# Editing a nanobody against glutaredoxin

The target was glutaredoxin, a small protein involved in thiol-disulfide exchange.

Target sequence: MFRIYGKEGCGSCQKLIMVMELLGKEYDYLILGDDFTEDEFEEKFPNKTLLPQVEYDGKYIGNGNETVQYLKEHRIF

Starting nanobody: QVQLVESGGGLVQTGDSLRLSCAASGRTSSIVYLGWFRQAPGKERELVAAIKWSDDSTYYADFAKGRFTISRDNAKNMLYLRMSSLKPEDTAVYYCAATRTSSGVGNYEVYRYWGQGTQVTVSS

Predicted structure:
Amino acid sequence: MFRIYGKEGCGSCQKLIMVMELLGKEYDYLILGDDFTEDEFEEKFPNKTLLPQVEYDGKYIGNGNETVQYLKEHRIF
Amino acid sequence: QVQLVESGGGLVQTGDSLRLSCAASGRTSSIVYLGWFRQAPGKERELVAAIKWSDDSTYYADFAKGRFTISRDNAKNMLYLRMSSLKPEDTAVYYCAATRTSSGVGNYEVYRYWGQGTQVTVSS
């Protein structure tokens, strides 16, 4: 299952969610301030400043664009 | 945050009907499922019914089919559960819950936002 770390008003996050829905992928969407803090984000994703950041089954995939590329390369769709 | 406040619980008799309400507020735009769970003493929370926010698809536990109806009012951010033909076995605390997870609609562990619960007691 994909875990997507994003925030309210994040255009790249919304685009990734739309791709996940179109491809029928299972995901869990987490919102900064609701589901995690900035400190938790920095601890989990050191030196990452972009949103979204994405894990698949606990393994780091990348940001939104990197995740879309991952889906294309691994034919997970 | 997503905040959920239930109302409408109470003491009723076997065969009665009851409508539960849940007011949702906060960051609701990213919610995937909004639903009702119940918990009787000594049991796990179990799905009663859920609705998918994007298309209003509904999901019901087997015990609820034909007796309970989930619905919502998007303009008011309200979720409803109309319960009819109530039985003593329906006695439980009923919770409104929300998830941003796209799968596991009946799994209470994927729901991160919960109301305080409202007691429904059905006497014989």
């Amino acid at each position: 299952m994909f875990r997507i770390y994003g925030k309210e008003g994040c255009g790249s996050c919304q685009k990734l969610i739309m791709v996940m829905e179109l491809l029928g992928k299972e995901y869990d969407y987490l919102i900064l301030g609701d589901d995690f803090t900035e400190d938790e984000f920095e601890e989990k994703f050191p030196n990452k400043t972009l949103l979204p950041q994405v894990e698949y089954d606990g393994k780091y995939i990348g940001n939104g664009n990197e995740t879309v590329q991952y889906l294309k390369e691994h034919r997970i769709f | 945050q997503v905040q959920l406040v239930e109302s409408g619980g109470g003491l009723v008799q076997t065969g009665d009907s009851l409508r539960l309400s849940c007011a949702a507020s906060g960051r609701t735009s990213s919610i995937v499922y909004l639903g009702w769970f119940r918990q009787a003493p000594g049991k796990e929370r179990e799905l009663v019914a859920a609705i998918k926010w994007s298309d209003d698809s509904t999901y019901y536990a087997d015990f609820a089919k034909g007796r309970f109806t989930i619905s919502r009012d998007n303009a008011k951010n309200m979720l409803y559960l109309r319960m009819s033909s109530l039985k003593p076995e329906d006695t439980a605390v009923y919770y409104c819950a929300a998830t941003r997870t796209s799968s596991g609609v009946g799994n209470y562990e994927v729901y991160r936002y919960w109301g305080q619960g409202t007691q429904v007691t059905v006497s014989s």

The site covered the target strand from Y27 to I31 and nearby loop residues, including E8, E26, D34 and D35. The nanobody approached mainly through its CDR1 and CDR3 loops. Numbering here is sequential along each chain, with no antibody scheme applied. All structures and binding effects were computed, and none was measured.

## R100Y

In CDR3, the binder's R100 paired its backbone with target Y29, lay against Y29 and I31, and formed salt bridges to D34 and D35. In silico, the R100Y mutant's affinity declined relative to the starting design. No reliable pose emerged, but a neutral tyrosine could not have kept those salt bridges, which probably mattered.

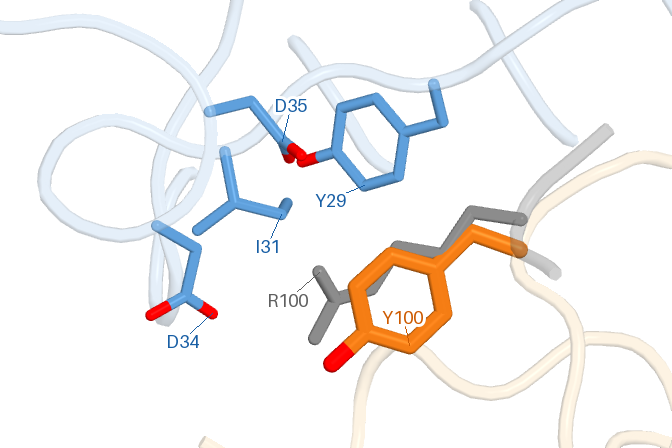
R100Y is shown beside target Y29, I31, D34 and D35, with the old side chain gray, the new one orange and target residues blue. In every panel, a dashed line is a polar contact in that particular model; the discussion ignores those that don't recur across predictions.

## R27K and R100N

The binder's R27, in CDR1, touched target E8 and formed a salt bridge with D34, a partner it shared with R100. Together, R27K and R100N left the predicted hold on the target looser. The pose was uncertain. Asparagine's lack of charge was a plausible cause, though lysine's shorter reach may have contributed.

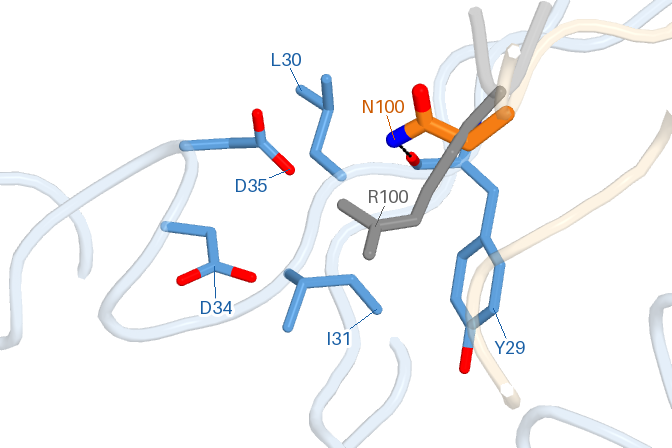
R100N is shown near target Y29, I31, D34 and D35.

## S30T

The binder's S30, in CDR1, rested against target Y29. The computed binding call for S30T was a gain, and this mutant became the working design.

Threonine touched target E8 and I31 instead, and binder R27 gained a salt bridge to E8. Meanwhile, binder T101 lost its packing against target D28, and binder Y113 its hydrogen bond to target D35. The added methyl group may have suited the nonpolar I31 and settled the loop.

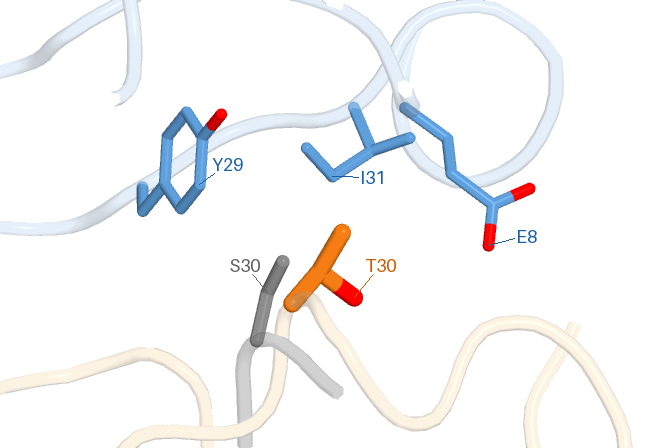
S30T is shown with target E8, Y29 and I31.

## S103M and Y113L

In CDR3, S103 lay against target E26, while Y113 only grazed target D34 and D35. Following S103M and Y113L, predicted binding was reduced. No dependable structure showed why, but both edits removed hydroxyl groups beside acidic residues, which tend to prefer polar neighbors.

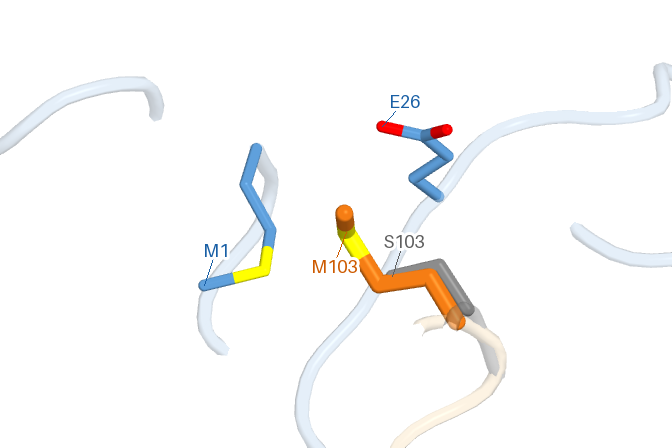
S103M is shown with target M1 and E26.

## S29Y

The binder's S29, in CDR1, made a hydrogen bond to target E8. Adding S29Y was expected to make binding much weaker. The mutant could not be placed reliably; perhaps the ring was too bulky to sit where serine had met the glutamate.

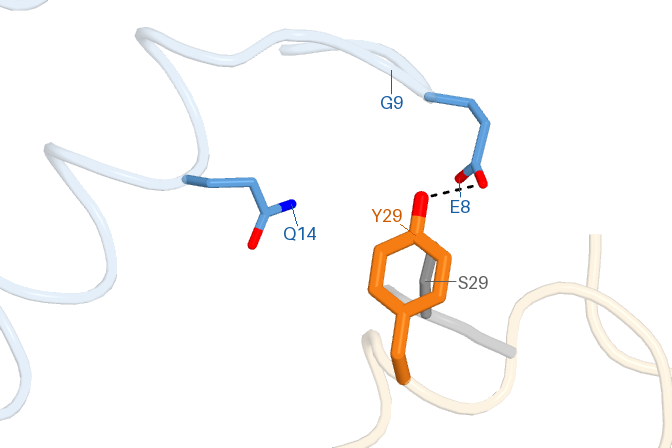
S29Y is shown near target E8, G9 and Q14.

## T30V and S103Y

The binder's T30 touched target E8 and I31, and its S103 touched target E26. With T30V and S103Y, modelled binding went down sharply, leaving no trustworthy pose. Valine kept threonine's shape without its hydroxyl, and tyrosine added considerable bulk, so either could have been responsible.

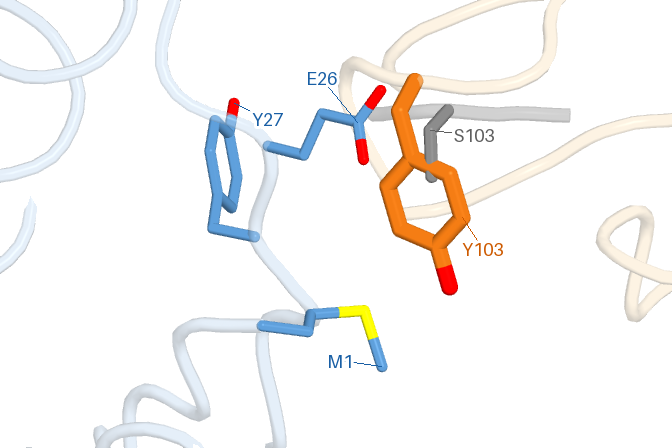
S103Y is shown beside target M1, E26 and Y27.

## R100Y on the T30 background

In the working design, R100 still bridged to target D34 and D35 and now also packed against D34. The R100Y mutant's computed affinity declined steeply relative to that design. Its contacts were unresolved, but lost charge pairing was again the likely explanation.

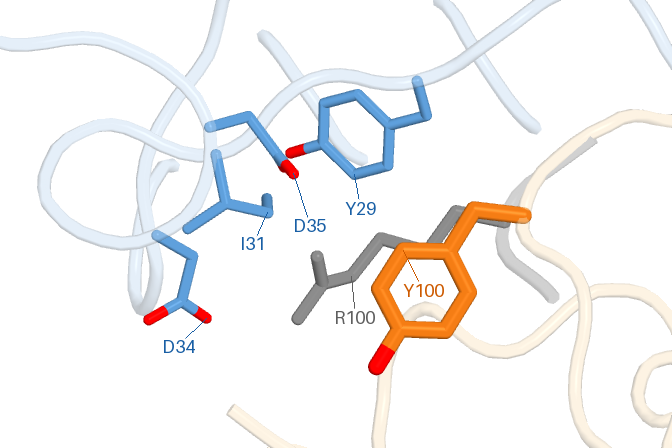
R100Y is shown with target Y29, I31, D34 and D35.

## R27K and R112L

The binder's R27 formed salt bridges with target E8 and D34. Its R112, in CDR3, did so with target D28 and D35 and also hydrogen-bonded to the Y29 backbone. R27K with R112L left the predicted hold far looser, with no clear pose. Leucine could replace none of R112's polar contacts, making it the stronger suspect, although the pair did not separate the effects.

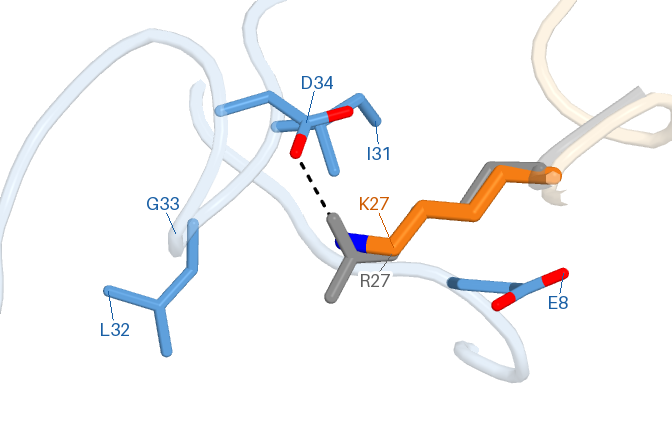
R27K is shown near target E8, I31 and D34.

## R112K

This edit put lysine in place of the binder arginine that linked target D28, D35 and the Y29 backbone. The computed call for R112K was essentially no change, and the working design kept arginine.

Lysine retained only the salt bridge to target D35, while binder K52, in CDR2, came against target E21. This suggested that positive charge mattered more here than arginine's full set of contacts, though the new contact may have compensated.

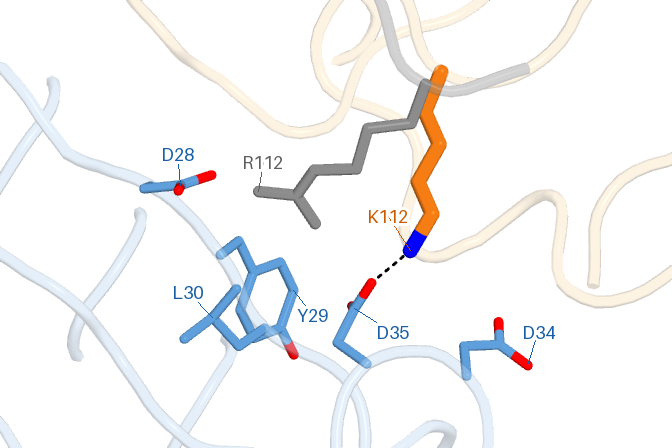
R112K is shown with target D28, Y29 and D35.

## T30V and S102D

The binder's T30 sat against target E8 and I31. Its S102, in CDR3, touched target Y27 and hydrogen-bonded to that residue's backbone through both main chain and side chain. Following T30V and S102D, predicted binding was greatly reduced. The pose was unreliable, but aspartate may have been repelled by the acidic surroundings; valine's share was unknown.

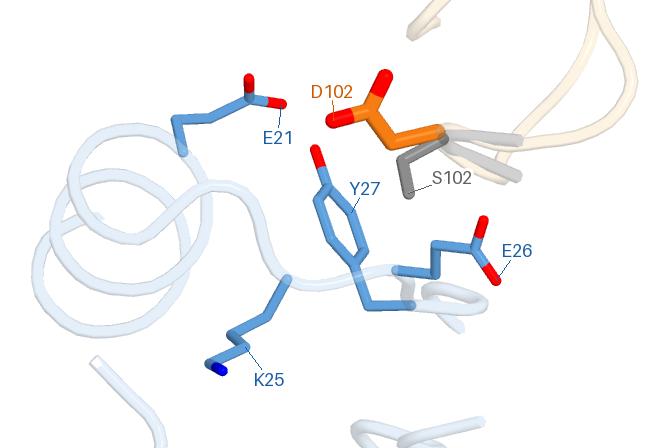
S102D is shown laid onto the earlier design's pose, near target E21, K25, E26 and Y27.

## R100W and T101V

The binder's R100 paired with target D34 and D35, and the adjacent T101 hydrogen-bonded to target D28. Adding R100W and T101V was predicted to make binding much weaker. No convincing complex resulted, plausibly because two hydrophobic side chains had replaced the polar partners of these aspartates.

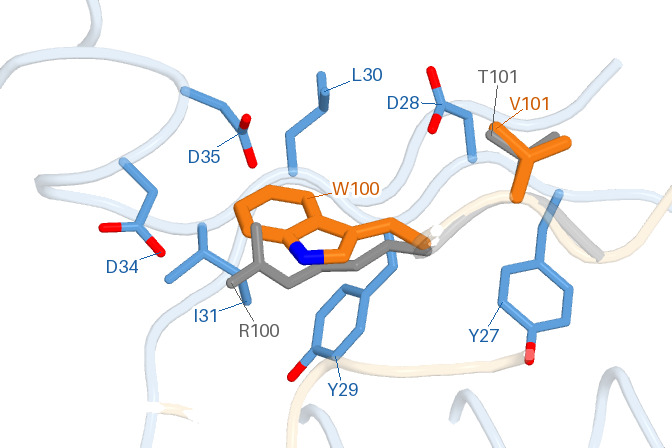
R100W and T101V are shown laid onto the earlier design's pose, beside target D28, Y29, I31, D34 and D35.

## R100N

Here asparagine alone replaced the binder arginine that spanned target Y29, I31, D34 and D35. With R100N, computed binding fell a long way. The contacts could not be established, but short, polar asparagine shared one deficiency with bulky tyrosine: neither was charged. The position therefore seemed to need a long, positive side chain.

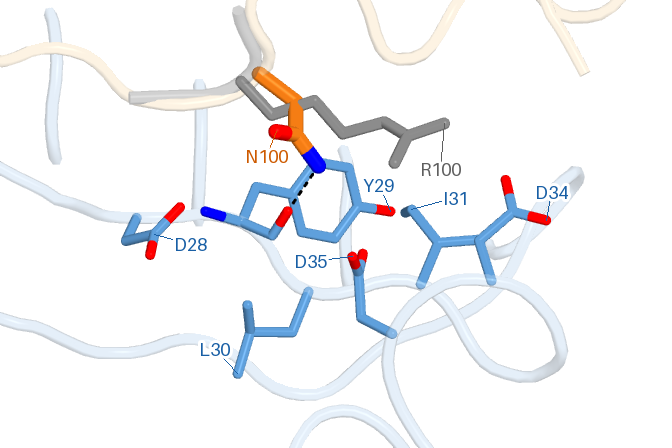
R100N is shown with target Y29, I31, D34 and D35.

## S102D

This mutant changed only the binder serine that bonded to the backbone of target Y27. In silico, its affinity dropped far below that of the working design, so S102D could cause a large loss without T30V. No firm pose was found. A charged aspartate cannot donate serine's side-chain hydrogen bond, and nearby target E21 and E26 may have repelled it.

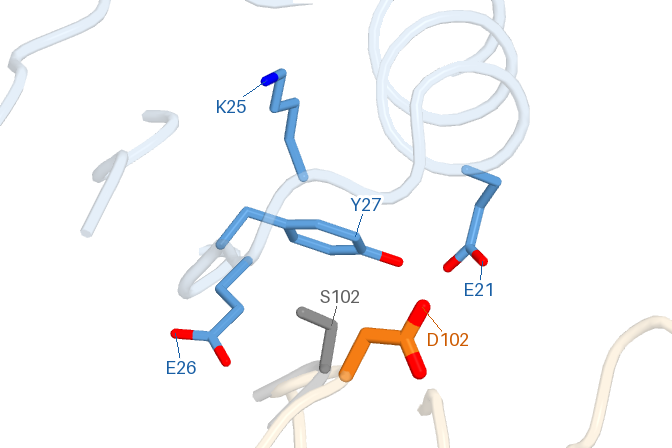
S102D is shown overlaid on the earlier design's pose, with target E21, K25, E26 and Y27.

## T101R and N107S

In CDR3, T101 hydrogen-bonded to target D28, whereas N107 had no consistent target contact. T101R with N107S left the predicted hold tighter, and both entered the working design.

R101 lay against target D28, and binder S107 made no lasting contact. Extra positive charge may have suited this acidic surface, but no new salt bridge appeared, and neither edit was tested alone.

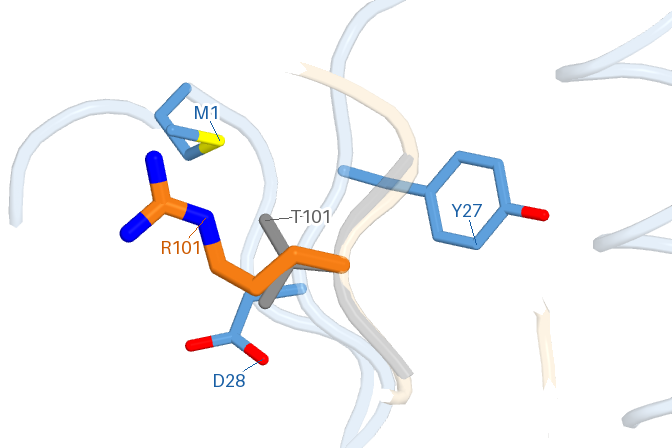
T101R is shown beside target M1, Y27 and D28.

## D55L

The binder's D55, in CDR2, had no regular partner on the target. The modelled call for D55L was about no change, and the edit was not kept. Leucine found no partner either, which probably explained the indifference.

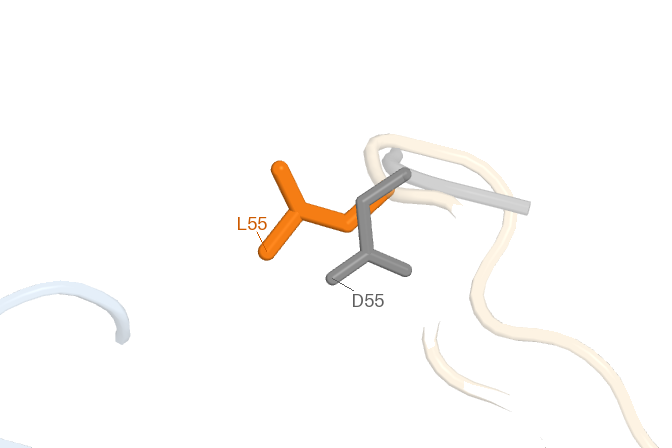
D55L is shown with no target residue close enough to draw.

## W53T

The binder's W53, also in CDR2, likewise made no sustained contact with the target. Following W53T, predicted binding was enhanced, and the edit joined the working design.

Threonine did not engage the target itself, but binder T30 gained contact with target Y29, and binder R101 with target M1. Removing the large ring may have let neighboring loops settle, though the contacts did not establish a mechanism.

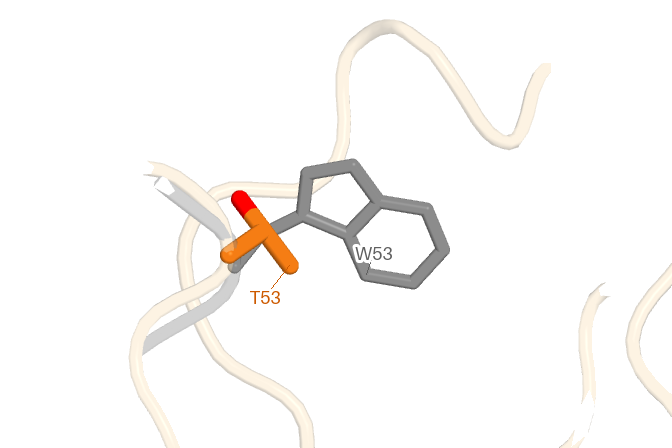
W53T is shown with no target residue near enough to appear.

## V32E and R101K

The binder's V32, in CDR1, rested on target Y27, and its R101 on target M1 and D28. Adding V32E and R101K was expected to make binding far weaker. The pose was indeterminate. Replacing a nonpolar contact with a negative charge seemed the likelier cause, but lysine could not be excluded.

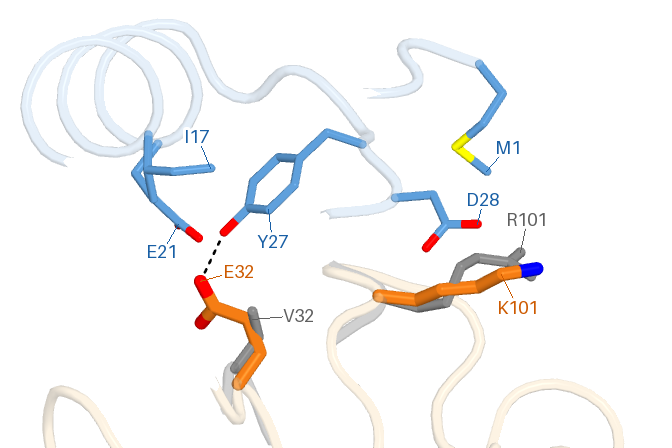
V32E and R101K are shown with target M1, I17, E21, Y27 and D28.

## The final design

The best design carried S30T, W53T, T101R and N107S. Its predicted binding was far better than the start's, with moderate confidence in the modelled interface.

Final nanobody: QVQLVESGGGLVQTGDSLRLSCAASGRTSTIVYLGWFRQAPGKERELVAAIKTSDDSTYYADFAKGRFTISRDNAKNMLYLRMSSLKPEDTAVYYCAATRRSSGVGSYEVYRYWGQGTQVTVSS

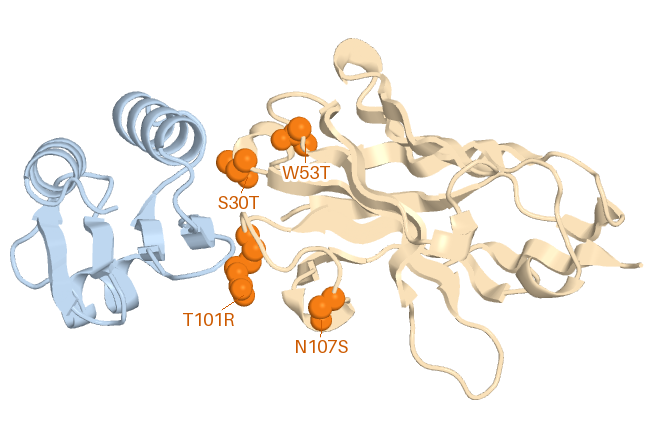
The final complex is shown with the target pale blue, the binder pale orange and side chains that differ from the start as orange spheres.

## What this target wants from a binder

The predictions favored a CDR3 that paired its backbone with target Y27 and Y29 while presenting positive charge to D28, D34 and D35. On the binder, that meant arginine at 100, serine at 102, and arginine or lysine at 112. Arginine at 101 was favored together with serine at 107.

In CDR1, they favored small hydroxyl-bearing residues near target E8, namely serine at 29 and threonine at 30. The best design also kept R27, V32 and S103, though these were edited only in pairs. Away from direct contact, threonine was preferred to tryptophan at binder position 53.

The predictions argued most clearly against a neutral residue at binder position 100, aspartate at 102 and a bulky ring at 29. Paired edits suggested, less firmly, avoiding hydrophobic replacements for polar residues that faced the target's acids.